# A nanobody against hydroxymethylglutaryl-CoA reductase

The target was hydroxymethylglutaryl-CoA reductase from an Anaerolineae bacterium, possibly a single domain of it.

Target sequence: MPKVPAFLLKKLYVKDSLRATDDGFSLTIKNTLAPGTITHVRAVVLDGQEIAVERIAIGRGENQRPAVRITPQTPFIFNLNEEAQVWVKGTRLTAGRHQLLVKVTTKEVGDLDIPVEDEYRE

Starting nanobody, numbered sequentially along the chain: QVQLVETGGGLVQPGGSLKLSCAASGSISSLNVVGWYRQAPGKQRELVATMLASGEPDSEDSVKGRFTISRDNAKNTVYLQMNSLKPEDTAVYYCNAMIFGNGLHDYWGQGTQVTVSS

Co-folded model of the target and the binder:
């Protein structure tokens, strides 16, 4: 099965969207590719360190949805041109450059590892 | 099944312009991502420009400001406007399209030769 090229997945990340939150950080993904149905969040990897799915939420604006509750029966629908935030709890970003992978599964194309690389300024 | 056909290649002098076209035909659904690639003799195929379903065009650094991708959704046709051509732009140019939904399906044209020479 052909995989979505990494250069296209990189375009999903909204540049300069790394932000501190009360208990961690968030980033923004915009769906610029095709309508998607997220059936599973597998992990977020921050600078090579895997963040447990229990510490992850996906949301739109104020509405957060725990990543563990995204299943094929209750998927996260992510339409073309929508933005969503990925929230990570219990880990704060240090100033400097960071690399992340947002690892999800979609109905349409299977597993996707969304690469994020950006500068974080405090 | 999608077929892609490039037209518009040819011989042009340095500083000149060409406009490439890529028409999709056959059993067509909406193209989700379209792009132009090129392969020069002895080199690997490289990305030149893309246009996402969102409509945002993007040109690679080596051609930024000189090449512009555009799209006519009603005709399922993609264009590459090439200006200020240099001998280094000599290559076979390929159209690519991707369709998502029931897995990933990508399609390539046969290529069209662009030769920039005095």

Nobody measured binding here; every structure and outcome came from computational prediction.

## CDR3 and CDR1 at the target's nonpolar patch

We began with F100V, in the binder's CDR3, where the phenylalanine lay against the target's V4, L33, A34 and V109. For this variant, the interface was predicted to bind worse than the starting design's. Valine reached only A34, so it was probably too short to cover this nonpolar patch.

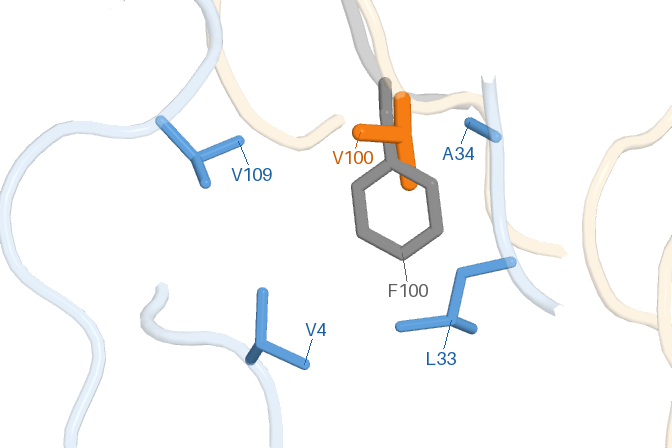
F100V beside target V4, L33, A34 and V109, with the old side chain gray, the new one orange and target residues blue. These views use one predicted model apiece and draw its polar contacts as dashes; the discussion ignores those that don't recur across predictions.

F100L replaced the same ring with leucine. Judged against the incumbent, our best design so far, it conferred essentially no change in predicted binding. Leucine held target A34 and V109, while binder L52 picked up target L33, and binder L104 gained target V4 but lost K3. The neighbors may have covered what leucine could not. We kept F100.

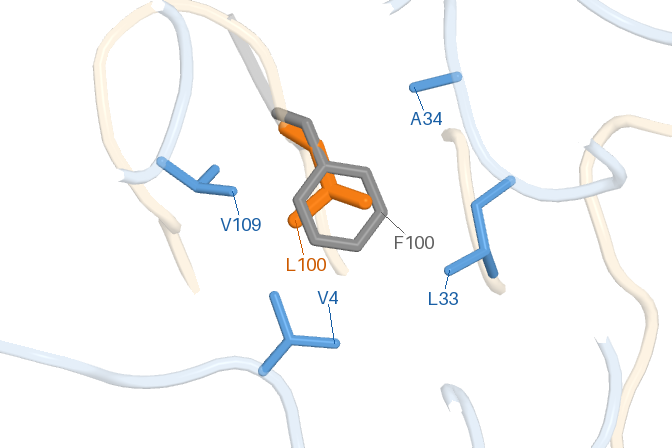
F100L with target V4, L33, A34 and V109.

Over in CDR1, N32T changed a residue that rested on target A34. Swapping it in left the nanobody a weaker predicted binder. Threonine made no lasting contact, perhaps because it branches close to the backbone and has less reach. A new contact between binder L104 and target V4 apparently did not compensate.

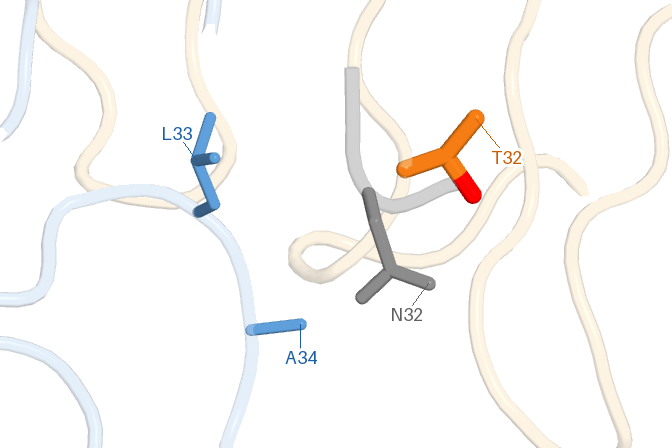
N32T with target L33 and A34.

G101A+L104I altered a glycine that grazed target E108 and a leucine that lay on target P2 and K3. This variant's predicted binding outperformed the incumbent's, and both substitutions were carried forward. Alanine still only grazed E108, while isoleucine added V4 and V109 to the leucine's partners. Elsewhere, binder L52 gained target L33 and binder M98 lost target L8. Broader nonpolar packing could explain the gain, but so could a stiffer loop, and the two substitutions were not separated.

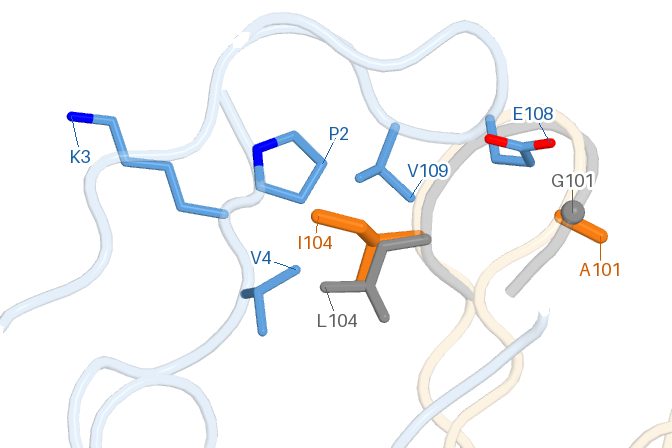
G101A+L104I with target P2, K3, V4, E108 and V109.

Then came N102R, at an asparagine that only brushed target E108. For this variant, the modelled interface bound about the same. Arginine might have paired with the glutamate, but it too merely brushed it, suggesting that this side chain contributed little. N102 stayed.

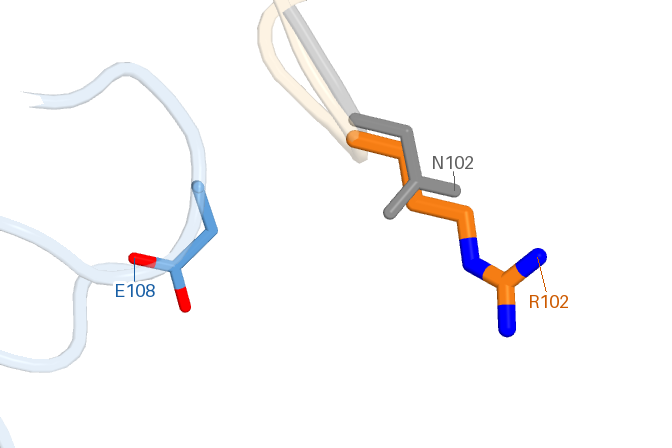
N102R with target E108.

## Across the three loops

L52K+F100M changed two loops at once. In CDR2, L52 had touched target K11, T32 and L33, while F100 covered its nonpolar patch. Judged against the incumbent, the pair conferred greatly diminished predicted binding. Lysine hydrogen-bonded to T32 and still lay on T32 and L33, but methionine retained only V4. Uncovering the patch was a plausible cause, though a positive charge near target K11 may also have mattered.

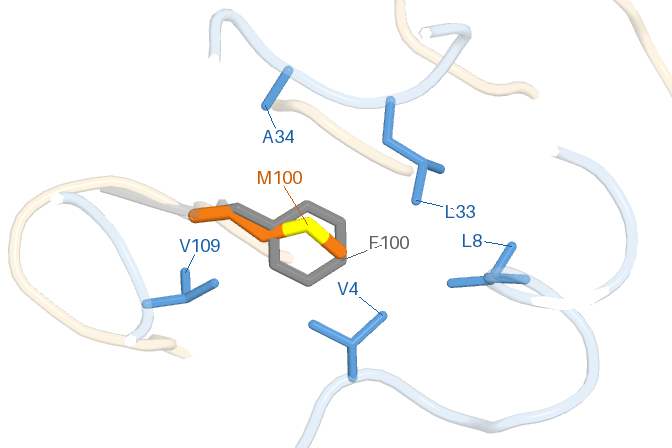
The F100M substitution with target V4, L8, L33, A34 and V109.

In G103K+I104D, the glycine had shared a backbone hydrogen bond with target E108, and the isoleucine had covered target P2, K3, V4 and V109. Swapping in the pair left a far weaker predicted binder. The complex could not be placed with confidence, so there were no new contacts to trust. Aspartate may have suited that largely nonpolar surface poorly, or the loop may have needed its glycine.

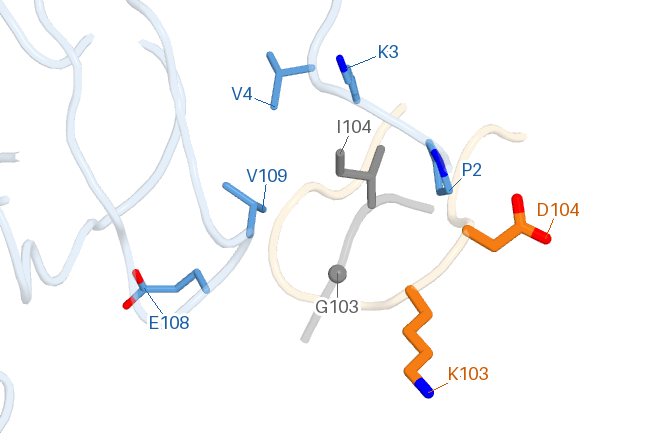
G103K+I104D laid onto the earlier design's pose, with target P2, K3, V4, E108 and V109.

V33M took us back to CDR1, where valine touched L8 on a target helix. The variant's predicted binding roughly paralleled the incumbent's. Methionine kept L8 and also reached F7, so there seemed to be room for a longer side chain, but no clear reward. We kept the valine.

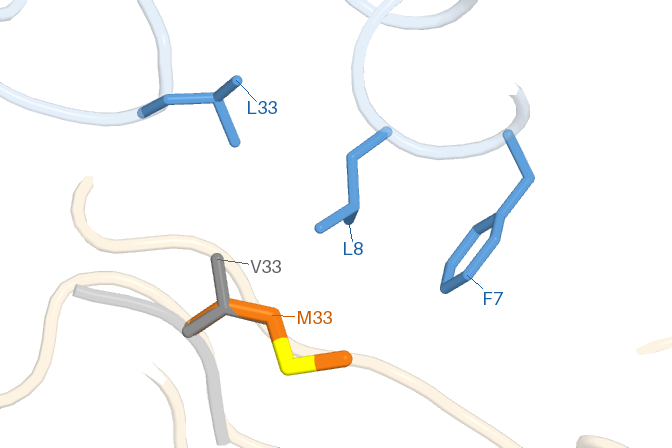
V33M with target F7, L8 and L33.

## CDR2 and the loop around target T32

S54I replaced a serine that sat against target T32 and hydrogen-bonded to it, backbone to backbone. For this variant, the interface was predicted to bind better, and it became the incumbent. Isoleucine kept both interactions, so the contacts alone did not explain the gain. Its larger nonpolar side chain may have buried more surface.

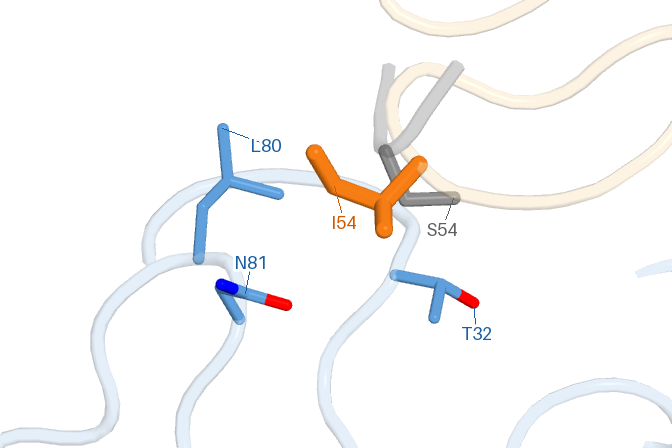
S54I with target T32, L80 and N81.

L52R+I104L revisited the leucine on target K11, T32 and L33, and the isoleucine on target P2, K3, V4 and V109. Judged against the incumbent, it conferred no real change in computed binding and was set aside. Arginine kept the leucine's partners, added L8 and hydrogen-bonded to T32, while L104 held only P2 and V4. Binder M98 regained target L8, and binder N32 lost a hydrogen bond to the backbone of target L33. Gains and losses may have cancelled. A positive charge at 52 was evidently tolerable here, which cast more suspicion on F100M in the earlier pair.

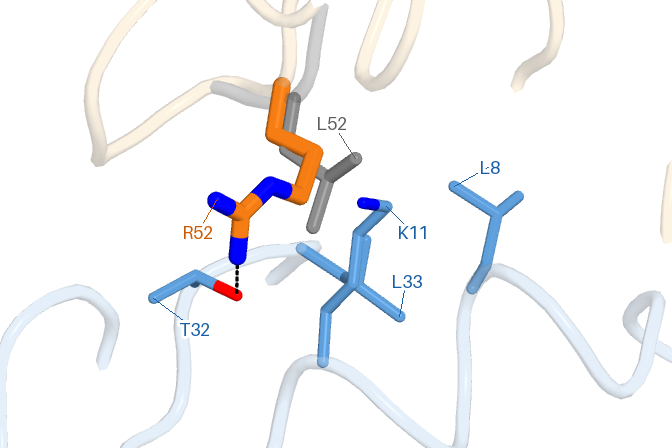
The L52R substitution with target L8, K11, T32 and L33.

L52N changed that same leucine, this time alone. Swapping it in left the nanobody a stronger predicted binder, and we carried it forward. Yet asparagine only grazed target T32, and hydrogen bonds from binder N32 and I54 to the backbone of target L33 and T32, respectively, disappeared. The contacts offered no explanation for this improvement.

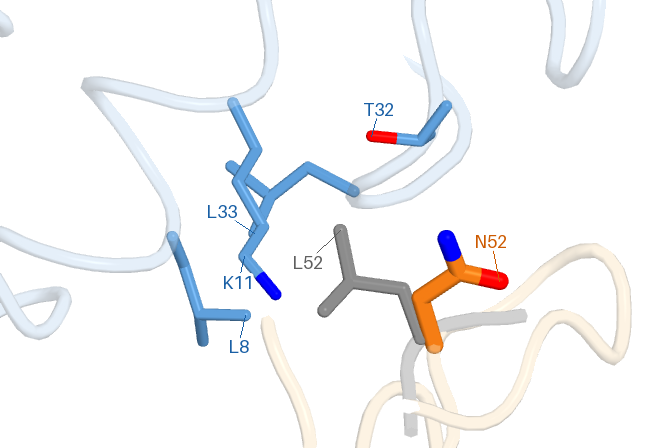
L52N with target L8, K11, T32 and L33.

Next was I54H, where the isoleucine by now lay against target T32, L80 and N81. This variant's predicted binding underperformed the incumbent's by a wide margin, and no reliable binding arrangement emerged. Since serine had been workable, polarity alone was an unlikely cause. The rigid ring may have fitted poorly where isoleucine had nestled.

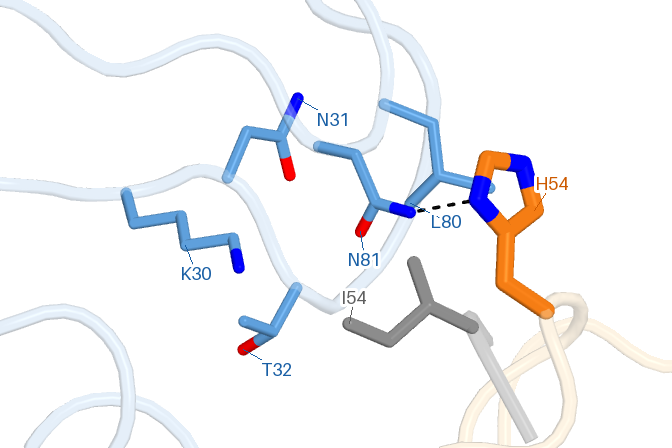
I54H with target K30, N31, T32, L80 and N81.

## CDR3 and CDR2 from target P2 to V109

F100Y added a hydroxyl to the ring, which in this incumbent touched target V4, L8, L33, A34 and V109. For this variant, the modelled interface bound worse. Tyrosine kept these partners except L8. Placing a polar group among nonpolar side chains probably carried a cost, and F100 remained.

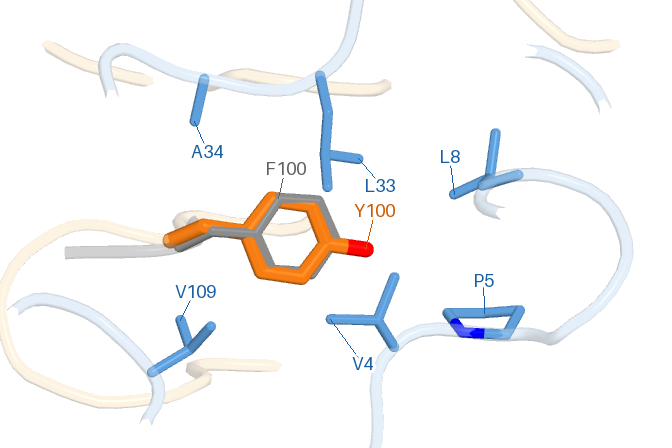
F100Y with target V4, P5, L8, L33, A34 and V109.

E56D+G103R changed a glutamate that skimmed target K30 and T32, along with the glycine bonded to the backbone of target E108. Judged against the incumbent, it conferred diminished predicted binding. The shorter aspartate had no consistent contact, and arginine kept the backbone bond without forming a salt bridge. Either the lost reach or the lost glycine could have been responsible.

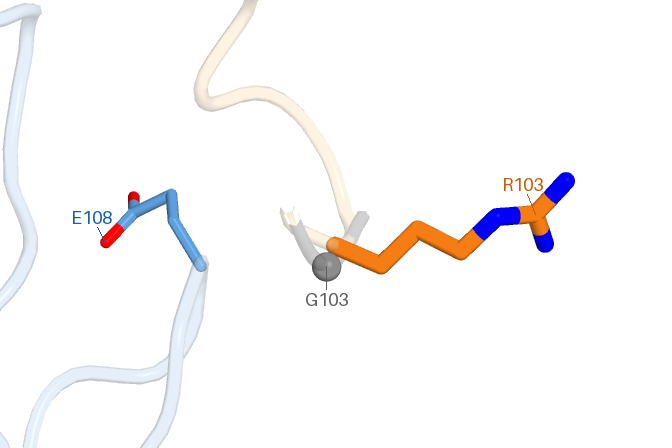
The G103R substitution with target E108.

G103Y changed only that glycine, with its backbone bond to target E108. Swapping it in left a much weaker predicted binder. The bond was gone, and tyrosine hardly met E108. Every variant that replaced G103 had now fared worse, which suggested that the loop needed glycine's small size or backbone freedom, though only this variant isolated the position.

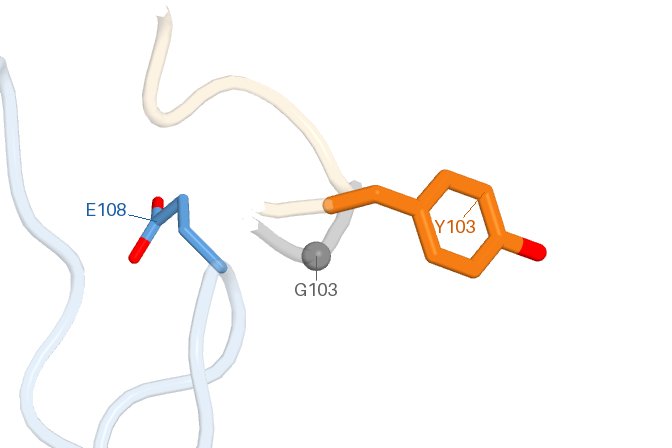
G103Y with target E108.

In A53G+I104T, the alanine had touched target L33 and L80 and shared a backbone hydrogen bond with target T32. The isoleucine had covered target P2, K3, V4 and V109. This variant's predicted binding outperformed the incumbent's, and both substitutions were kept. Glycine retained only the backbone bond, threonine held only P2 and K3, and binder N102 gained a backbone hydrogen bond with target E108. Smaller side chains may have let the loops settle closer, but neither substitution could take the credit alone.

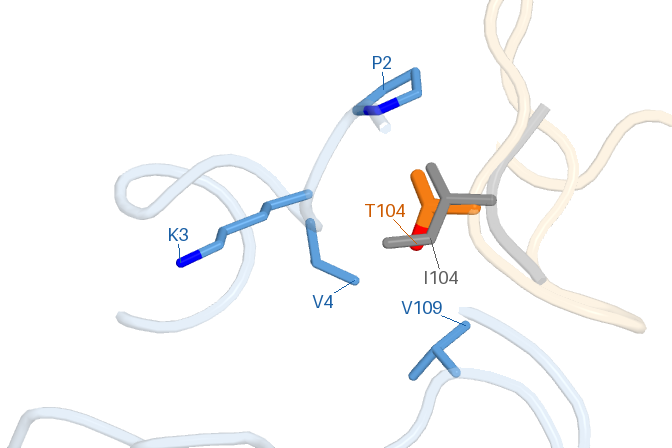
The I104T substitution with target P2, K3, V4 and V109.

## The interface as a whole

That variant was the overall best, differing from the start by L52N+A53G+S54I+G101A+L104T. It was predicted to bind far better than the starting nanobody, with a confidently modelled interface.

Final sequence: QVQLVETGGGLVQPGGSLKLSCAASGSISSLNVVGWYRQAPGKQRELVATMNGIGEPDSEDSVKGRFTISRDNAKNTVYLQMNSLKPEDTAVYYCNAMIFANGTHDYWGQGTQVTVSS

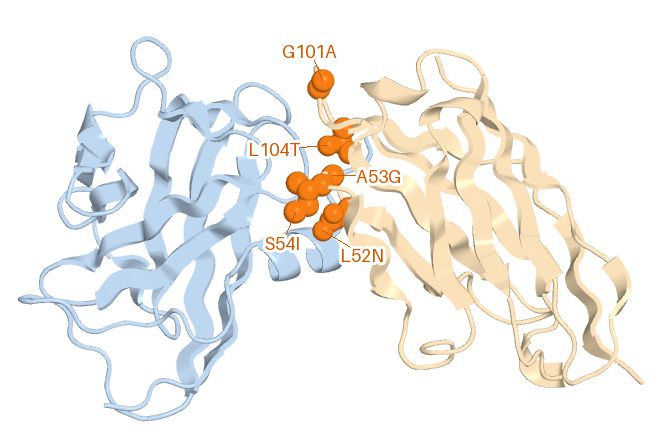
The whole final complex, with the target pale blue, the binder pale orange and the side chains that differ from the start as orange spheres.

So what did this target want? The predictions favored a large nonpolar side chain at binder position 100, over target V4, L33, A34 and V109. Phenylalanine served and leucine roughly matched it, while valine and tyrosine fell short. They also favored glycine at 103, whose backbone joined that of N102 in bonding to target E108. Arginine at 102 or 103 found no salt bridge there.

In CDR2, they favored asparagine at 52 and isoleucine at 54, the latter against target T32, L80 and N81, with position 53 bonding to the backbone of T32. Glycine at 53 and threonine at 104, beside target P2 and K3, were supported only as a pair. Along the target's helix, binder V33 met L8, binder L47 and T50 met F7, and binder D58 formed a salt bridge with K11, though of these only V33 was varied.

The predictions argued against threonine at 32, histidine at 54, bulky side chains at 103 and, less certainly, methionine at 100 and aspartate at 104. Extra contacts were no guarantee of better modelled binding: this target seemed to reward a covered nonpolar patch and well-placed loop backbones.